Antibody Fv variants against a helix-turn-helix transcriptional regulator

The target was a helix-turn-helix transcriptional regulator from Bacillaceae: MQEIEFQLRGKVIRLARLMKNCRPRDFAKMASVDADYLSKIEREVRSMSRLNEIRLLRALRELGVTDAQLAALQIIVEHDEGKFDE

Starting Fv, with heavy (HC) and light (LC) chains each numbered sequentially: VH: QVQLQQSGPRLVRPSQTLSLTCAISGDSVNNEDVYWSWIRQSPSRGLEWLGRTLYIGEQPNDYAVSVKSRITVNPDTSRNQFTLQLNSVTPEDTALYYCARELIRLTKFLSTYLDYWGQGTLVTVSS VL: QSALTQPASVSGSPGQSITISCTGTSSNIGYTNSVNWYQQHPDKAPKVLLYEVSKRPSGVSSRFSGSKSGNTASLTISGLQAEDQADYHCSSEDRKSYIVFGGGTKLTVL

Backbone model:
Amino acid sequence: MQEIEFQLRGKVIRLARLMKNCRPRDFAKMASVDADYLSKIEREVRSMSRLNEIRLLRALRELGVTDAQLAALQIIVEHDEGKFDE
Amino acid sequence: QVQLQQSGPRLVRPSQTLSLTCAISGDSVNNEDVYWSWIRQSPSRGLEWLGRTLYIGEQPNDYAVSVKSRITVNPDTSRNQFTLQLNSVTPEDTALYYCARELIRLTKFLSTYLDYWGQGTLVTVSS
Amino acid sequence: QSALTQPASVSGSPGQSITISCTGTSSNIGYTNSVNWYQQHPDKAPKVLLYEVSKRPSGVSSRFSGSKSGNTASLTISGLQAEDQADYHCSSEDRKSYIVFGGGTKLTVL
Repeated sequence: MQEIEFQLRGKVIRLARLMKNCRPRDFAKMASVDADYLSKIEREVRSMSRLNEIRLLRALRELGVTDAQLAALQIIVEHDEGKFDE
Repeated sequence: QVQLQQSGPRLVRPSQTLSLTCAISGDSVNNEDVYWSWIRQSPSRGLEWLGRTLYIGEQPNDYAVSVKSRITVNPDTSRNQFTLQLNSVTPEDTALYYCARELIRLTKFLSTYLDYWGQGTLVTVSS
Repeated sequence: QSALTQPASVSGSPGQSITISCTGTSSNIGYTNSVNWYQQHPDKAPKVLLYEVSKRPSGVSSRFSGSKSGNTASLTISGLQAEDQADYHCSSEDRKSYIVFGGGTKLTVL
């Protein structure tokens, strides 16, 4: 049975970065991505390449974001968007 | 059917460079979804991950701290293979060496595991 | 010596369940779900048994299950069979060392 894989959300990246009190400029430098590109990714107006997704996930790990925290933030974002109806 | 076939010398003298090759069939060394990794195994240390390369971009390779100053892993797209160089070997580098494909999983987080392994090459470092 | 601590050996009788522990730190097992188990029969390369703590690759029996709590991961083999006699290795992603292994556990089926 093929496992369904969920894409990392830009909103989740933004919340994770904010949780660690990291400025966008500093985070972009950590991830080796352009700061304007990061802004577009976090606002979800541009898709991530696979290489840049790896870069951003490695940078979140350097900030100390755990896998459990990323999973929890995904749930928060989905609830805020109304994907968990009452 | 991914297969990894190892080759290289089985006896290396102290202070020399250990060089091993891993030939890939059923996949490409430039596959963006995998790292290409080296692991070794000895009775005294068990399994020890040494390093990996991700072909795409100018990303630096990742190397284990214990060998970082002496190790190089190089991909070769023309031969669809990757190599291990370990400089300045001592008898402590005697081990069974494996290459492996390290599958990258990108879901909500980054994870990897070693899904295909080469057959192993026992390398003895001795005078 | 190994970054992750496993018991050197465990044993069980056919049909029993056994559990192999793998203890690390907050810099590896406690931090990530990139925690794997490998089975190794004599004179063979290791084979991935579980990945991401508890997920099974295609072809791996549901008798193999995994979990983690805090800094400790566990492999449980239920319905023990003779062919389960092998070495078992845990691994984890590590913030500083990328990938670390346990020392391995020799499982003997009595």

All structures and outcomes here came from computational prediction, not from an assay.

Due to LC K55R, the predicted interaction was essentially undisturbed. Lysine at this CDR-L2 position lay against target E3 and formed a salt bridge with it, and arginine did the same. Either positive side chain apparently served, so the starting Fv remained the baseline.

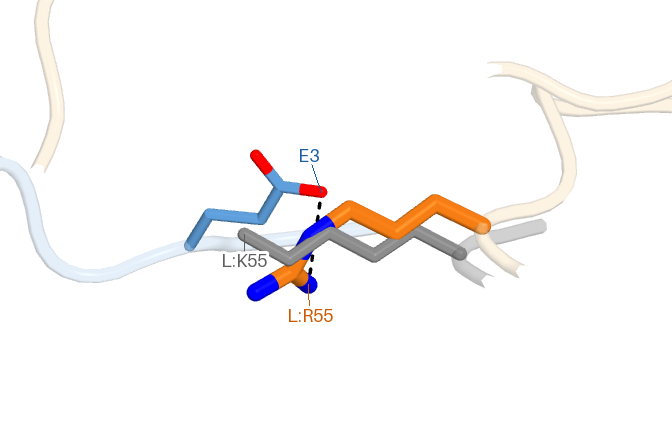
LC K55R beside target E3, with the old side chain in gray, the new one in orange and the target in blue. Here and below, any dashes link polar atoms that lie close in one sampled model; the description keeps to bonds found in a majority of the models.

With HC L110E, the Fv was expected to bind less avidly. This CDR-H3 leucine had rested on target L57 while its backbone hydrogen bonded to target R61. The glutamate design could not be placed reliably, but putting a charge against a hydrophobic neighbor was probably costly. Leucine stayed.

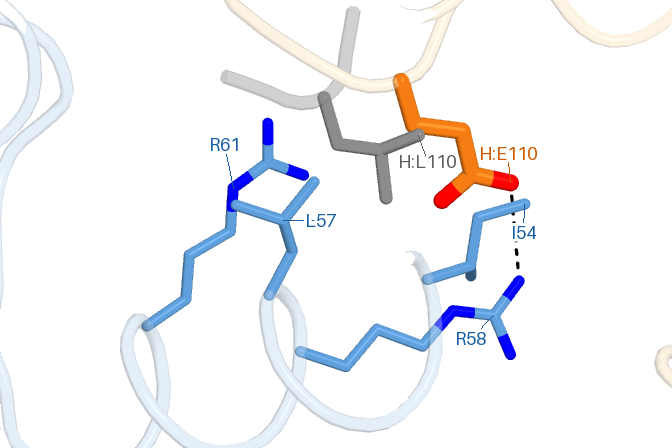
HC L110E with target I54, L57, R58 and R61.

Predicted affinity after LC Y31G was greatly improved. The CDR-L1 tyrosine had hydrogen bonded to target R61 and leaned on R61 and T66. Glycine instead made a backbone-to-backbone hydrogen bond with target D67, perhaps because the loop could settle closer without the ring. LC R95 also gained a hydrogen bond to the backbone of target E62, although some packing on target E3, E5 and L51 disappeared. This became the baseline.

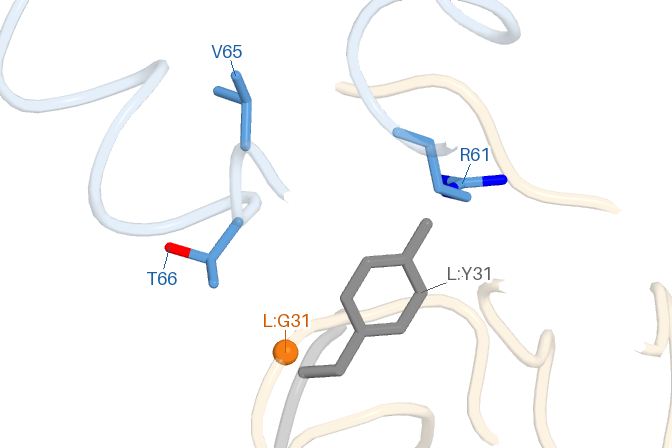
LC Y31G with target R61, V65 and T66.

Under HC F109L, the computed affinity moved sharply downward. The CDR-H3 phenylalanine had sat against target D67. Leucine touched both D67 and L70, while neighboring HC L110 lost contact with target I54. Those small changes hardly explained such a drop, though the flat ring may have helped shape the loop. Phenylalanine was kept.

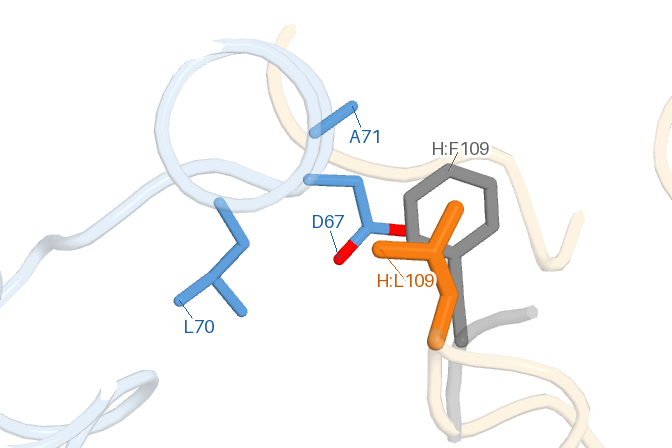
HC F109L with target D67, L70 and A71.

The modelled interaction was neither reinforced nor undermined by HC L106W. The CDR-H3 leucine had contacted target R50, E53 and I54 along a helix, and tryptophan kept R50 and I54. Elsewhere, HC E58 gained a salt bridge to target R55 as HC D62 lost its bridge to target R58. Such trades may have cancelled out, and the baseline stood.

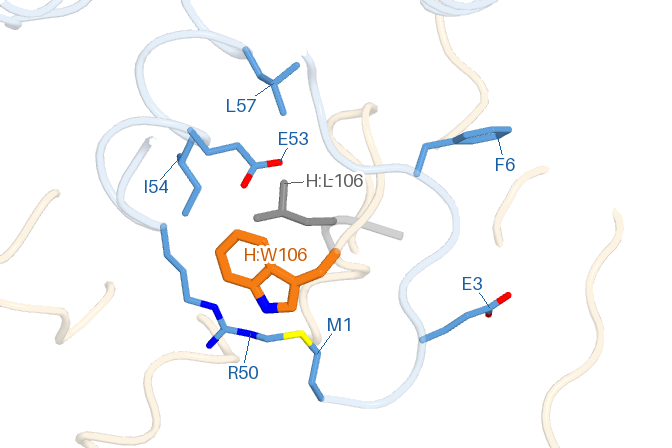
HC L106W with target F6, R50, E53, I54 and L57.

With HC L106W + LC R95Y, the Fv was predicted to bind less avidly. Tryptophan again met target R50 and I54. In CDR-L3, arginine had hydrogen bonded to the backbone of target E62 and touched G64, whereas tyrosine lay against target R61. Since the tryptophan alone had been neutral, suspicion fell on the tyrosine, plausibly because arginine was better suited to reach backbone carbonyls at the end of a helix. Neither substitution was kept.

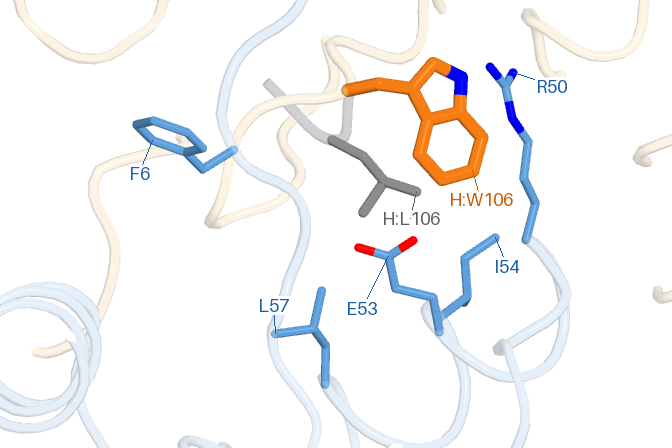
HC L106W, from the paired design, with target F6, R50, E53, I54 and L57.

Computed affinity after HC L106V was about unchanged. Valine held on to target E53 and I54 but no longer reached R50. The position seemed to accept hydrophobic side chains of quite different sizes, and the baseline retained leucine.

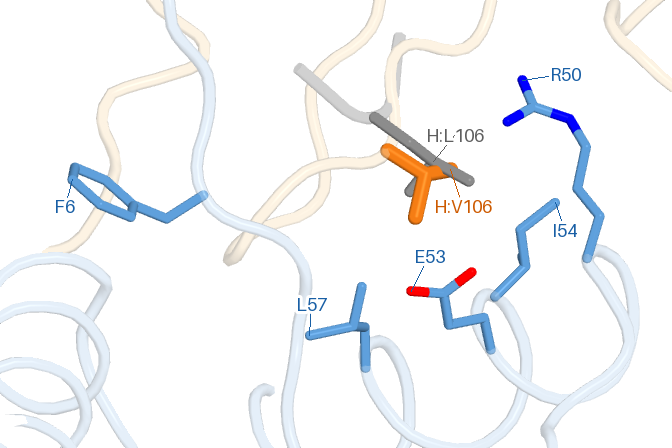
HC L106V with target F6, R50, E53, I54 and L57.

Under HC Y35F + LC R95Y, predicted affinity moved downward. Removing the hydroxyl in CDR-H1 eliminated a hydrogen bond to target R58, leaving a ring that only grazed I54 and R58. LC Y95 contacted target R61 and G64 but again lacked the bond to the E62 backbone. Either lost hydrogen bond could have mattered, and the pair was dropped.

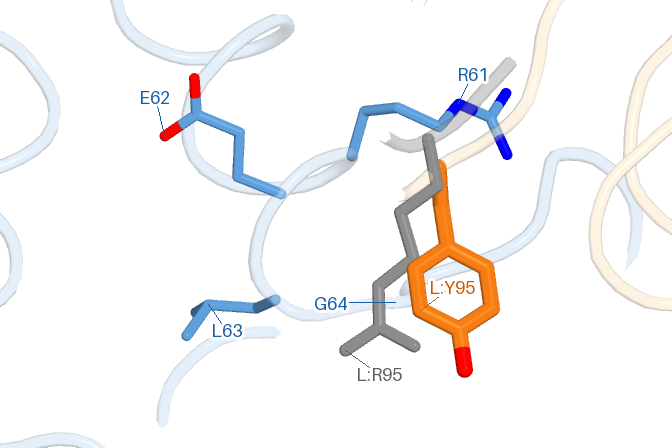
LC R95Y with target R61, E62, L63 and G64.

Due to HC I104D + LC R95Y, the modelled interaction was severely undermined. The CDR-H3 isoleucine had covered target I54 and used its backbone to hydrogen bond to target R50. Neither new residue had a dependable predicted placement. A carboxylate facing nonpolar I54 may have compounded the loss of the LC arginine, but the aspartate was never tried alone. The baseline held.

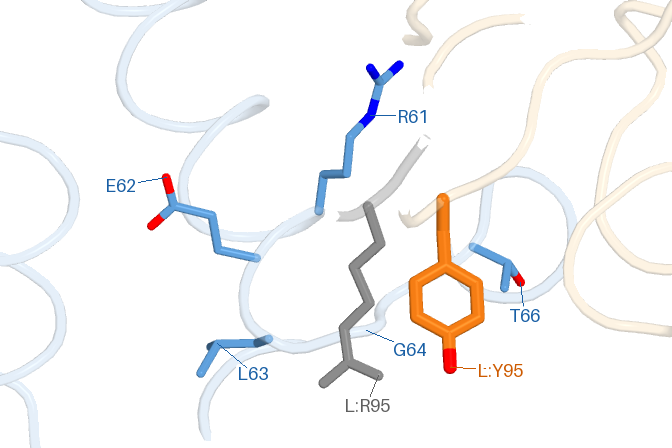
LC R95Y with target R61, E62, L63, G64 and T66.

With HC P60Y, the Fv was expected to bind more avidly. Proline at this CDR-H2 position had made no consistent contact, while tyrosine reached target L51 and R55, presumably giving their aliphatic portions a broad ring to lie against. HC R52 also lost its unfavorable proximity to the like-charged target R58, although the salt bridge from HC D62 to that arginine went too. The substitution joined LC Y31G in the baseline.

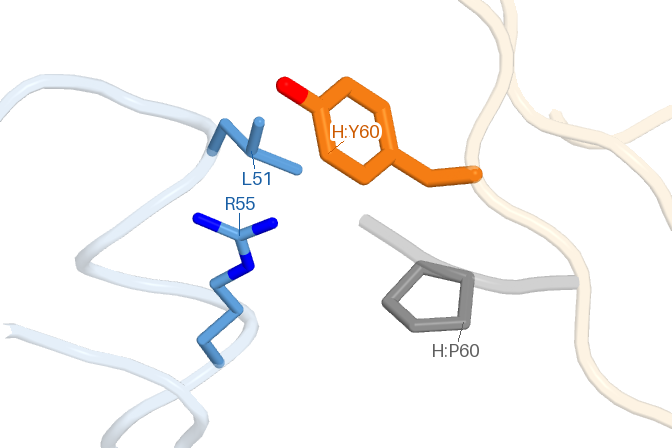
HC P60Y with target L51 and R55, the old binder laid onto the new pose.

Predicted affinity after HC L106V, now on the updated baseline, was again about unchanged. This time valine touched target L57 in place of R50, E53 and I54, and the backbone of HC E32 lost a hydrogen bond to target R50. The exact partners of this side chain appeared to matter little, and leucine remained.

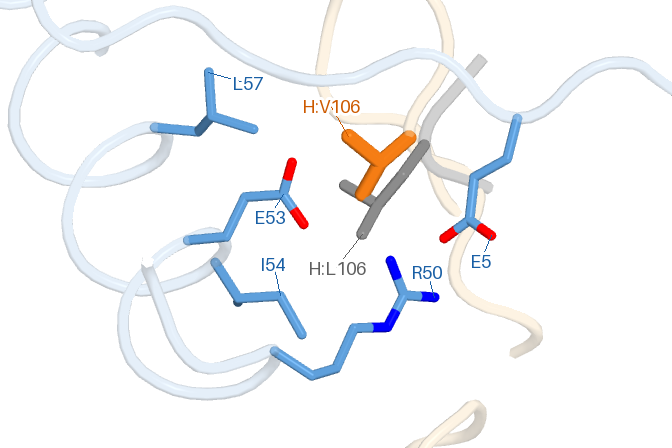
HC L106V with target E5, R50, E53, I54 and L57.

Under LC R95K, the computed affinity hardly moved. Lysine preserved the packing against target E62 and G64 and the hydrogen bond from its own backbone to target R58, but lost arginine's bonds to the backbone of target E62 and L63. Those bonds therefore looked dispensable here, suggesting that what tyrosine had lacked was a flexible, positive side chain near the helix end. Arginine stayed in the baseline.

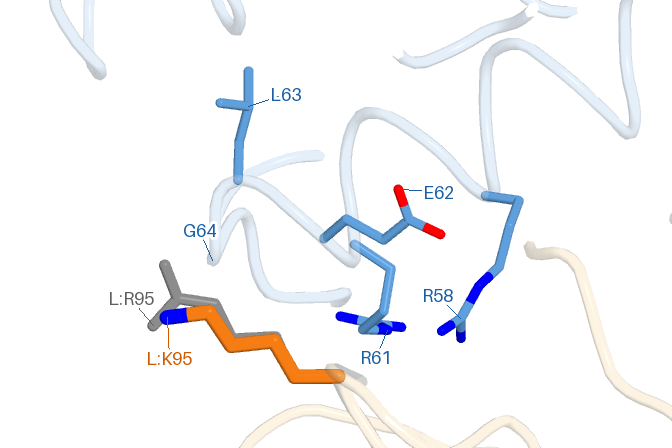
LC R95K with target R58, R61, E62, L63 and G64.

Due to HC I56S + LC E93L, the predicted interaction was reinforced. The CDR-H2 isoleucine had rested on target L51, which serine only brushed. The CDR-L3 glutamate had formed salt bridges with target R58 and R61, whereas leucine scarcely reached R61. These direct contacts did not explain the gain. The interface may have resettled, since HC D33 gained packing on target R50 and HC Y35 a hydrogen bond to target R58, while HC Y60 let go of target R55. Neither substitution could be credited alone, and both entered the baseline.

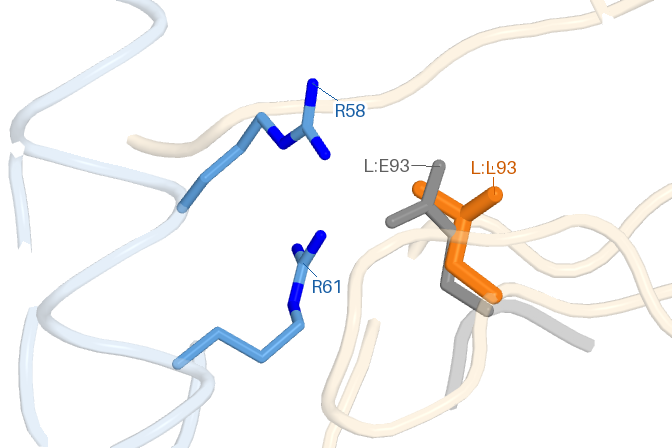
LC E93L with target R58 and R61.

With LC K96Y, the Fv was expected to bind much as before. The CDR-L3 lysine had only skimmed target R58 and E62. Tyrosine settled against E62, but LC R95 lost a hydrogen bond to the backbone of target R61, possibly offsetting the added contact. The substitution was not carried forward.

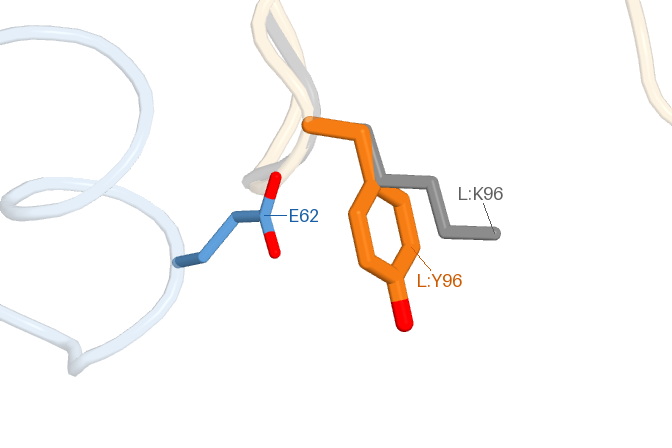
LC K96Y with target E62.

Modelled affinity after HC K108I was essentially unchanged. The CDR-H3 lysine had touched target F6, and isoleucine extended that to Q7, L8, A71 and Q74. Meanwhile HC L110, LC T32 and LC S97 lost hydrogen bonds to target R61, though the LC S27 backbone picked one up. Broader packing may simply have replaced polar contacts, and the baseline kept lysine.

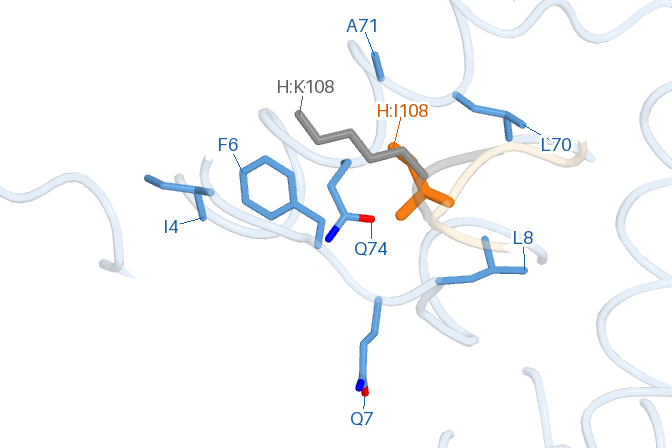
HC K108I with target F6, Q7, L8, A71 and Q74.

The best design overall was HC I56S + HC P60Y + LC Y31G + LC E93L, predicted to bind far better than the start: VH: QVQLQQSGPRLVRPSQTLSLTCAISGDSVNNEDVYWSWIRQSPSRGLEWLGRTLYSGEQYNDYAVSVKSRITVNPDTSRNQFTLQLNSVTPEDTALYYCARELIRLTKFLSTYLDYWGQGTLVTVSS VL: QSALTQPASVSGSPGQSITISCTGTSSNIGGTNSVNWYQQHPDKAPKVLLYEVSKRPSGVSSRFSGSKSGNTASLTISGLQAEDQADYHCSSLDRKSYIVFGGGTKLTVL

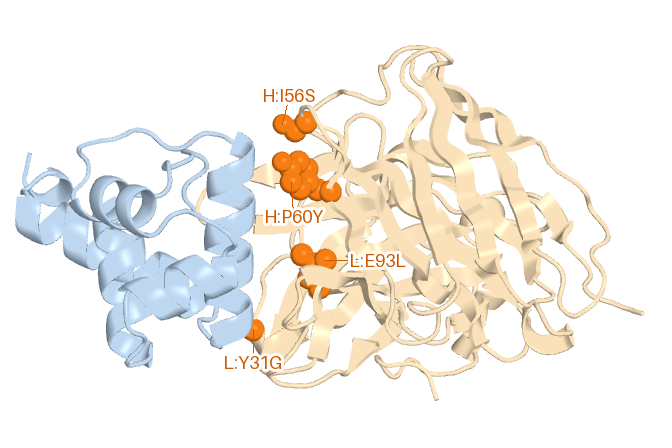
The final complex, with the target in pale blue, the binder in pale orange and side chains that differ from the start as orange spheres.

Taken together, the predictions favored a hydrophobic CDR-H3 on the target helix, with HC I104 against target I54 and HC L110 against target L57. HC F109 did much better as an aromatic than as leucine, whereas HC position 106 accepted valine, leucine or tryptophan. Tyrosine at HC position 60 extended the interface over target L51. Around this core, HC D33 paired with target R50, and HC Y35 and HC D62 engaged target R58.

On the light chain, the predictions favored glycine at position 31, with the CDR-L1 backbone hydrogen bonding to target D67, and arginine or lysine at position 95 near target E62 and G64. HC S56 and LC L93 were supported only as a pair. The results argued against acidic residues in the hydrophobic part of CDR-H3 and, in every combination tried, against tyrosine at LC position 95. Extra packing, as at HC position 108 or LC position 96, did not guarantee stronger predicted binding.